# Fitting antibody loops to a GPW/gp25 family protein

A surface that mixes charged and oily groups poses an awkward chemical problem. Covering the oily parts is generally favorable, but covering a charge strips away its water, a cost that a polar partner must repay. This site on a GPW/gp25 family protein is such a mixture: its strands carry acidic, basic and hydrophobic side chains, with further nonpolar residues in helices and loops.

Target sequence: MVTLEEDIVQSLIILLGTTPGERPMRPDYGCDLHRYLFEELDDSLCRYLRNLIQIAINRYEPRIDLNSVEYRADTAIGLIEFDIVYSVRTTSKVGNIVYPLYLEGGQPA

The binder is an antibody Fv, made of heavy and light variable domains.

Starting design: VH: QVQLQQSGAELARPGASVKLSCKASGYTFTDYTIQWLKQRPGQGLEWIGAIIPANGKTKFTQKFKDKATLTADKSSTTAYMQLSSLASEDSAVYYCARTHIYLLDELYWGQGTTLTVSS VL: QAVVTQESALTTSPGETVTLTCRSSTGAGFFGRRTNWVQEKPDHLFTGLIGGAYNRFPGVPARFSGSLIGDKAALIITGAQTEDEAIYFCALIGIFDAVFGGGTKLTVL

Structure prediction before any mutation:
Amino acid sequence: MVTLEEDIVQSLIILLGTTPGERPMRPDYGCDLHRYLFEELDDSLCRYLRNLIQIAINRYEPRIDLNSVEYRADTAIGLIEFDIVYSVRTTSKVGNIVYPLYLEGGQPA
Amino acid sequence: QVQLQQSGAELARPGASVKLSCKASGYTFTDYTIQWLKQRPGQGLEWIGAIIPANGKTKFTQKFKDKATLTADKSSTTAYMQLSSLASEDSAVYYCARTHIYLLDELYWGQGTTLTVSS
Amino acid sequence: QAVVTQESALTTSPGETVTLTCRSSTGAGFFGRRTNWVQEKPDHLFTGLIGGAYNRFPGVPARFSGSLIGDKAALIITGAQTEDEAIYFCALIGIFDAVFGGGTKLTVL
Repeated sequence: MVTLEEDIVQSLIILLGTTPGERPMRPDYGCDLHRYLFEELDDSLCRYLRNLIQIAINRYEPRIDLNSVEYRADTAIGLIEFDIVYSVRTTSKVGNIVYPLYLEGGQPA
Repeated sequence: QVQLQQSGAELARPGASVKLSCKASGYTFTDYTIQWLKQRPGQGLEWIGAIIPANGKTKFTQKFKDKATLTADKSSTTAYMQLSSLASEDSAVYYCARTHIYLLDELYWGQGTTLTVSS
Repeated sequence: QAVVTQESALTTSPGETVTLTCRSSTGAGFFGRRTNWVQEKPDHLFTGLIGGAYNRFPGVPARFSGSLIGDKAALIITGAQTEDEAIYFCALIGIFDAVFGGGTKLTVL
């Protein structure tokens, strides 16, 4: 049996890992992060992806109030780590997850 | 219950190699990273590197890049660190620790392995 | 790369409240979920206290709490006891890195 807090974490991971259109009964559900896997990793891309995450969470995870989405990029390995901080509406507890996104870097010379 | 059981104390000669193990149990091994740390007497903790067992990716600090090799065996849920070209400054207690890939809020420690390098 | 700074030493008395702080060169607010507090007692006995900046691990006494205050992480010991004399490390945990502070030696007189 999962707690409310555990269920919310699992829901966020599923939401952020789902490409819109993957769920036939919920075609708008998800976050279109994988569309950008082959983009060059820079600060502009990171800010754009952060905005996509904010929109998806606000739309599809109503049990929380989203406090912040911060990011850290490691260009050497093509990794963006998103630090997601939220408050659970029913308990007021602060929660966090970190969501990694690995870019493939499809732009070699 | 979560457990990281590290291999026993090692005594080695300068120039040799040693392979330290970290046996994980009580959790889903591939959901976590394994971090490795060094502590010399009277000094703080020094991060060596990490491995993601799920995909085998590794990273090291520059200092340990040519000193340490990290591997993980998913079937035995065991992580390994090999240290090469041992010198007296490699004498230390070495720890493995795990943290959840998505949560990063839990740093669970093994008990440490003491390595002594002496002639 | 990130540098984590802690007080080198603090002294308190039994029953007092003491606050240990932790600052990152990259700003602690961006990595709230990443903050861990670890206690070292004699003979290299490391015990995790707080993860995710706030979450007390099972078995850790209730007098230990963690918080984020401005650009710092804090470990608060409410009603310090003589057995709390130890070295306390702050760590920022990433997927592919961990950055440890130098540790704060807490003396309880």

Binder residues carry H: or L: for the heavy or light chain, and target residues have no prefix. Numbering is sequential along each chain, and CDRs are the antibody's binding loops. The structures here are computed rather than measured, so every effect on binding is a prediction.

In the starting model, CDR-H3 covers the target's hydrophobic Val9, Ile13, Val98, Tyr99 and Pro100, while the light chain faces its charged Glu70, Arg72, Glu81 and Asp83. Each variant is made from, and compared with, the best design so far, called the parent.

## 1. L:p.Gly29Arg

What happens when a CDR-L1 glycine becomes arginine?

Result: The variant comes out about level in the prediction, and the parent stays. L:Gly29 only grazes target Glu70, whereas arginine forms a salt bridge with it. The attraction may be offset by the cost of dehydrating the charges and restraining a long side chain.

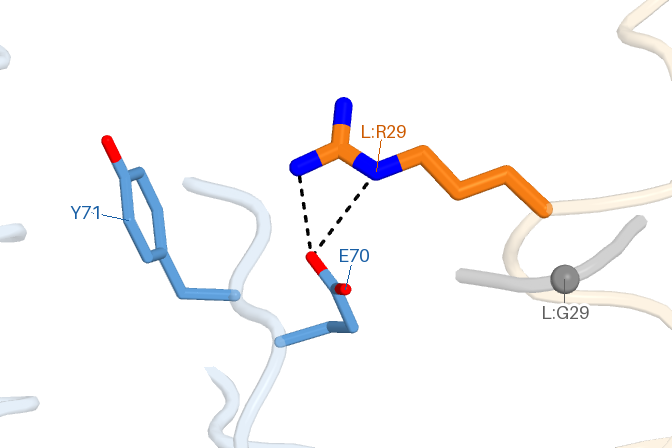
L:p.Gly29Arg with target Glu70 and Tyr71, showing the old side chain in gray, the new one in orange and target residues in blue. Throughout, dashed lines are the polar contacts of just the one model drawn; the discussion ignores those that don't recur across predictions.

## 2. H:p.Leu103Pro

How does proline compare with leucine in CDR-H3?

Result: Proline comes out behind in the prediction and is dropped. H:Leu103 rests against target Val9, but the variant cannot be placed reliably on the target. Proline has less reach and restricts the backbone, either of which could disturb this hydrophobic contact.

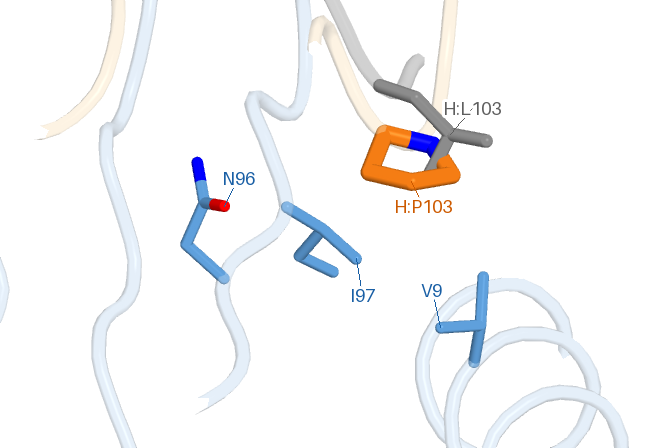
H:p.Leu103Pro with target Val9, Asn96 and Ile97.

## 3. H:p.Leu103Ile, L:p.Ile95Thr and L:p.Phe96Leu

What comes of a leucine isomer in CDR-H3 together with two smaller side chains in CDR-L3?

Result: The trio comes out ahead in the prediction and becomes the parent. H:Ile103 still meets target Val9, while L:Leu96 only brushes target Ile77, where phenylalanine sat closely. L:Thr95 keeps isoleucine's contacts with target Glu81 and Pro100 and adds hydrogen bonds to Glu81 from its backbone and side chain. H:Ile101 also gains contact with target Pro100.

Giving a covered carboxylate polar partners is a plausible source of the gain, but this variant does not isolate any one mutation.

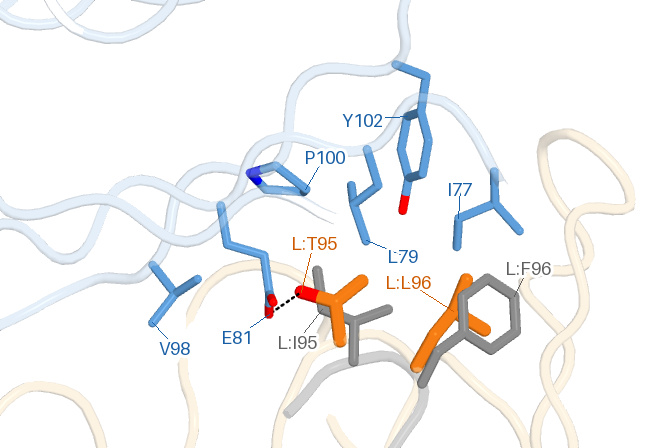
L:p.Ile95Thr and L:p.Phe96Leu with target residues including Ile77, Leu79, Glu81 and Pro100.

## 4. L:p.Gly32Arg

What does arginine do in place of another CDR-L1 glycine?

Result: In the prediction it comes out ahead, so it is carried forward. Neither residue holds a lasting contact with the target. Nearby, L:Arg34 loses both its salt bridge to target Glu81 and its closeness to the like-charged target Arg72. Reduced repulsion or a less flexible loop might account for the gain.

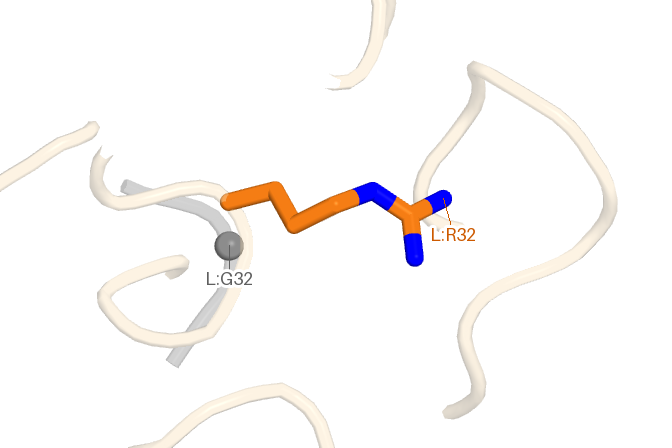
L:p.Gly32Arg, with no target residue near enough to draw.

## 5. H:p.Lys57Ile

Does exchanging a CDR-H2 lysine for isoleucine matter?

Result: The prediction is roughly a tie, and lysine stays. Both side chains lie against target Tyr102, suggesting that lysine's hydrocarbon stem already supplies what isoleucine offers the ring.

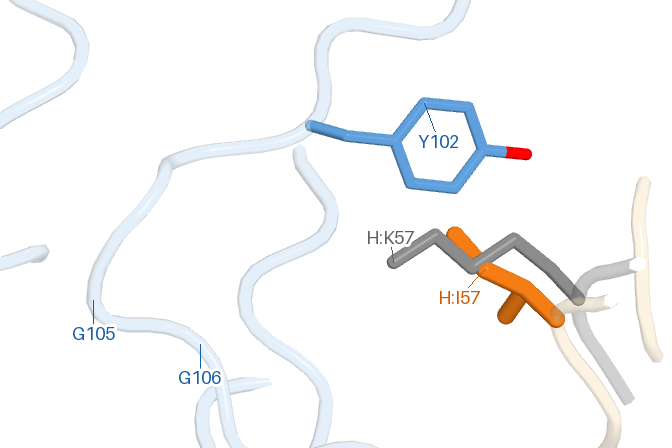
H:p.Lys57Ile with target Tyr102, Gly105 and Gly106.

## 6. H:p.Leu104Met, L:p.Phe30Glu and L:p.Leu96Ser

How do methionine in CDR-H3, glutamate in CDR-L1 and serine in CDR-L3 fare together?

Result: This variant comes out far behind in the prediction and is discarded. In the parent, H:Leu104 covers target Val98, L:Leu96 skims target Ile77, and L:Phe30 spreads across target Glu70, Tyr71, Arg72, Glu81 and Asp83. The variant yields no dependable model of the complex. Repulsion between the new glutamate and those acidic residues is a reasonable suspect, though the other mutations may contribute.

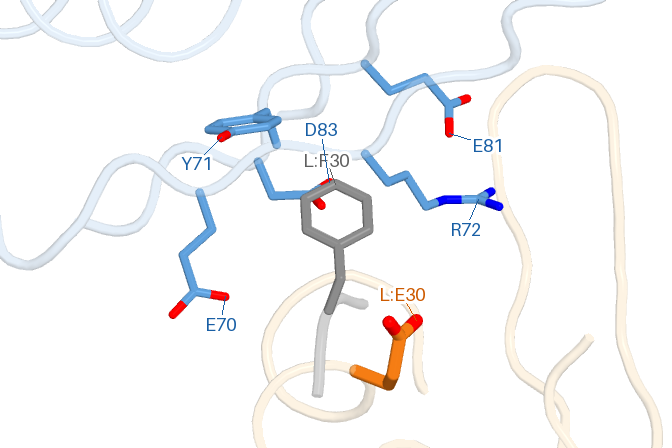
L:p.Phe30Glu with target Glu70, Tyr71, Arg72, Glu81 and Asp83.

## 7. L:p.Arg33Lys

What follows from swapping one positive side chain for another in CDR-L1?

Result: Lysine comes out behind in the prediction, so arginine remains. L:Arg33 leans on target Val85, whereas lysine meets target Asn96 instead. Since the charge is unchanged, arginine's reach or flat guanidinium group probably matters.

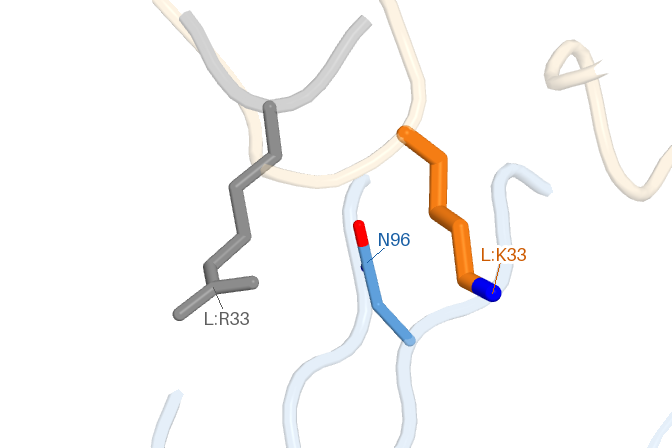
L:p.Arg33Lys with target Asn96, the old binder laid onto the new pose.

## 8. H:p.Asn55Asp, H:p.Ile103Phe and L:p.Phe31Leu

What if CDR-H2 gains an acid, CDR-H3 gains an aromatic ring and CDR-L1 gives one up?

Result: The prediction puts the combination far behind, and none of it is kept. The parent has H:Asn55 at the edge of target Tyr102, H:Ile103 against target Val9 and L:Phe31 against target Arg72. How the variant would sit is uncertain. Phenylalanine may crowd target Val9, or leucine may forfeit a favorable pairing of ring and arginine, but these effects cannot be separated here.

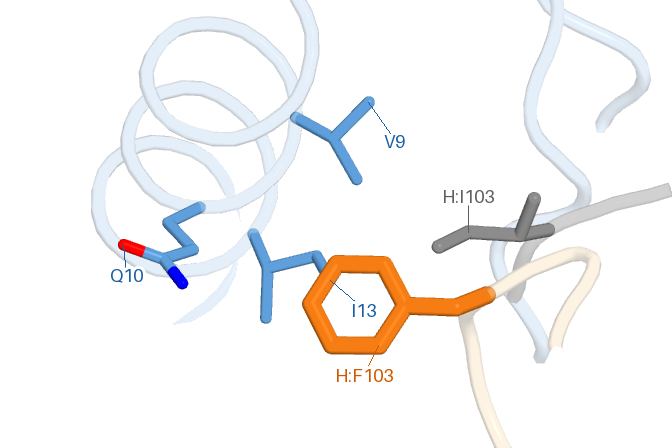
H:p.Ile103Phe with target Val9, Gln10 and Ile13.

## 9. L:p.Arg33Met

How does a long, uncharged side chain do at this CDR-L1 position?

Result: The parent stays, as methionine comes out behind in the prediction. Contact shifts from target Val85 to Asn96. L:Arg34 regains its salt bridge to target Glu81 along with its proximity to target Arg72, and L:Phe30 loses touch with that glutamate. Both lysine and methionine give up the valine contact, suggesting that neither charge nor a long nonpolar chain alone replaces arginine.

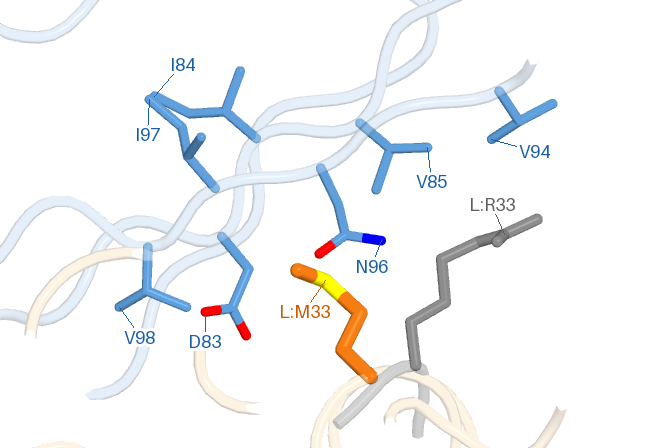
L:p.Arg33Met with target residues including Asp83, Val85, Val94 and Asn96.

## 10. H:p.Asn55Asp

What does this CDR-H2 mutation do on its own?

Result: It comes out about even in the prediction and is not adopted. Asparagine and aspartate both make only glancing contact with target Tyr102. L:Phe30 loses contact with target Glu70, Tyr71 and Glu81 at no evident cost. The setback in variant 8 therefore probably involves one or both of its other mutations.

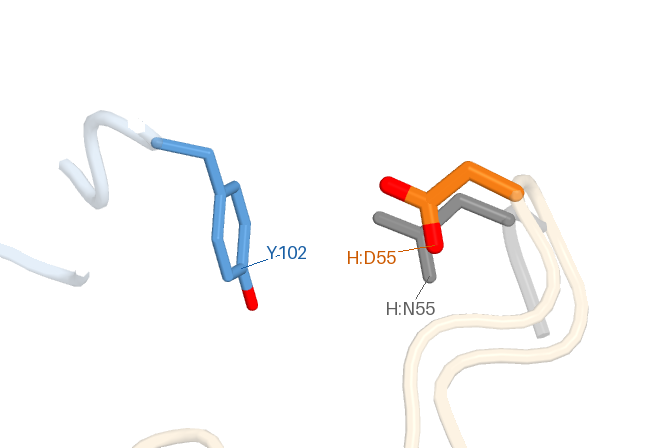
H:p.Asn55Asp with target Tyr102.

## 11. H:p.Tyr102Leu

What changes when this CDR-H3 tyrosine becomes leucine?

Result: Leucine comes out behind in the prediction, and tyrosine is retained. Both nestle against target Ile13, Tyr99 and Pro100, and both form a backbone-to-backbone hydrogen bond with target Val98. The contacts alone do not explain the loss. A broad ring may fill this patch better, and L:Phe30 also parts from target Glu81.

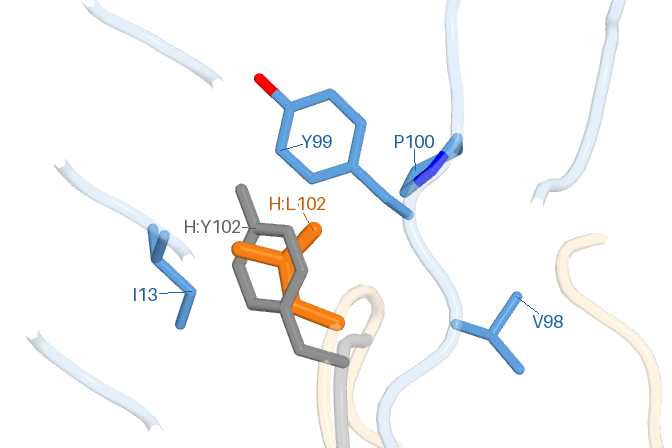
H:p.Tyr102Leu with target Ile13, Val98, Tyr99 and Pro100.

## 12. L:p.Gly94Ala

Does an added methyl group in CDR-L3 make a difference?

Result: Variant and parent come out about level in the prediction, so glycine stays. Either residue makes only faint contact with target Arg72 and Glu81. The methyl seems to fit without offering these charged neighbors anything useful.

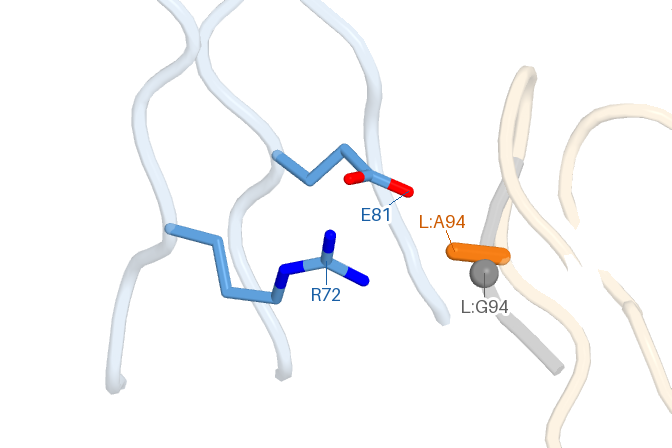
L:p.Gly94Ala with target Arg72 and Glu81.

## 13. H:p.Ile52Val

What is the effect of shortening a CDR-H2 side chain by one carbon?

Result: Valine comes out ahead in the prediction and joins the parent. It touches target Tyr102 more lightly than isoleucine does, while L:Phe30 loses contact with target Glu70 and Asp83. These losses do not explain the gain, although a smaller residue might let its neighbors settle more comfortably.

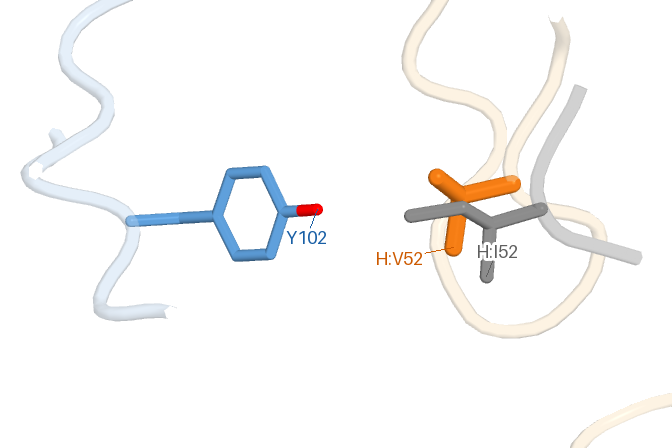
H:p.Ile52Val with target Tyr102.

## 14. H:p.Ile103Leu

How does the original CDR-H3 leucine fare in the current parent?

Result: The reversion comes out ahead in the prediction and is kept. By now H:Ile103 scarcely reaches target Val9, and leucine restores close contact, perhaps because it branches farther from the backbone. This hints that variant 3 owed its gain to the light chain, though the surrounding sequence has since changed.

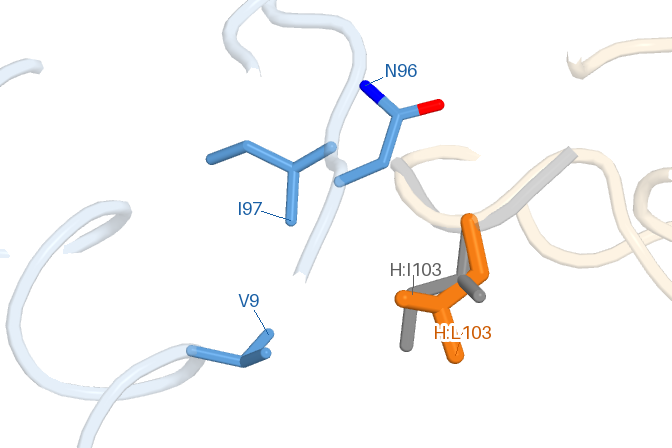
H:p.Ile103Leu with target Val9, Asn96 and Ile97.

## 15. H:p.Lys57Ile

What does this CDR-H2 mutation do with H:Val52 now in the same loop?

Result: Again the prediction is about level, leaving the parent unchanged. Isoleucine keeps lysine's contact with target Tyr102 and also reaches target Gln107, an addition that brings no apparent net benefit.

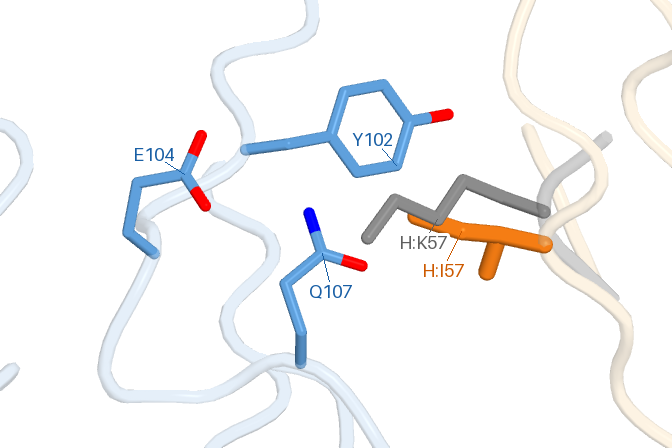
H:p.Lys57Ile with target Tyr102, Glu104 and Gln107.

## 16. H:p.Ile101Pro

What happens when proline replaces this CDR-H3 isoleucine?

Result: Proline comes out ahead in the prediction and is carried forward. H:Ile101 only brushes target Val98, and proline lightly touches both that residue and target Pro100. In CDR-H2, H:Val52 now sits closely against target Tyr102, and H:Lys57 gains a hydrogen bond to the backbone of target Ile77. Proline may hold CDR-H3 in a shape that seats the heavy chain better.

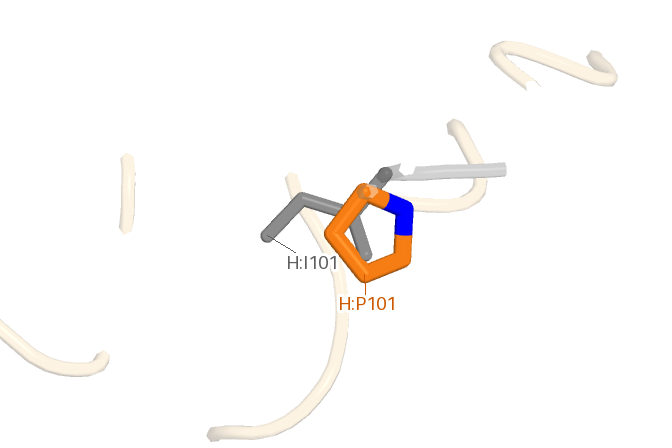
H:p.Ile101Pro, with no target residue close enough to show.

## The final design

Variant 16 is the overall best and comes out far ahead of the start in the prediction, with a confidently modeled interface. It carries H:p.Ile52Val, H:p.Ile101Pro, L:p.Gly32Arg, L:p.Ile95Thr and L:p.Phe96Leu.

Final sequence: VH: QVQLQQSGAELARPGASVKLSCKASGYTFTDYTIQWLKQRPGQGLEWIGAIVPANGKTKFTQKFKDKATLTADKSSTTAYMQLSSLASEDSAVYYCARTHPYLLDELYWGQGTTLTVSS VL: QAVVTQESALTTSPGETVTLTCRSSTGAGFFRRRTNWVQEKPDHLFTGLIGGAYNRFPGVPARFSGSLIGDKAALIITGAQTEDEAIYFCALIGTLDAVFGGGTKLTVL

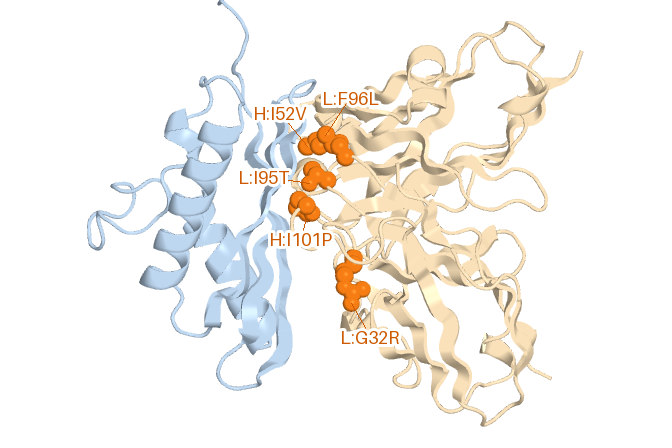
The whole final complex, with the target pale blue, the binder pale orange and side chains that differ from the start as orange spheres.

## What this target wants from a binder

On the hydrophobic patch, the predictions favor specific shapes. Aromatic H:Tyr102 covers target Ile13, Tyr99 and Pro100 while its backbone pairs with target Val98. Beside it, H:Leu103 meets target Val9 and H:Leu104 meets target Val98.

Across the charged strands, the favored design combines rings and polar partners. L:Phe30 and L:Phe31 lie against target Arg72, L:Thr95 hydrogen bonds to target Glu81, and L:Arg33 reaches target Val85 and Asn96. Salt bridges link L:Asp97 to target Arg72 and H:Lys59 to target Asp74, and L:Arg34 hydrogen bonds to target Asn96, though no variant tests these three binder positions.

Around those contacts, the predictions favor compact H:Val52 beside target Tyr102, along with H:Pro101 and L:Arg32, which probably act through loop shape. They disfavor proline in place of H:Leu103, leucine in place of H:Tyr102, and lysine or methionine in place of L:Arg33. Replacing either CDR-L1 phenylalanine or putting a ring at H:103 also looks risky, although that evidence comes only from combined mutations.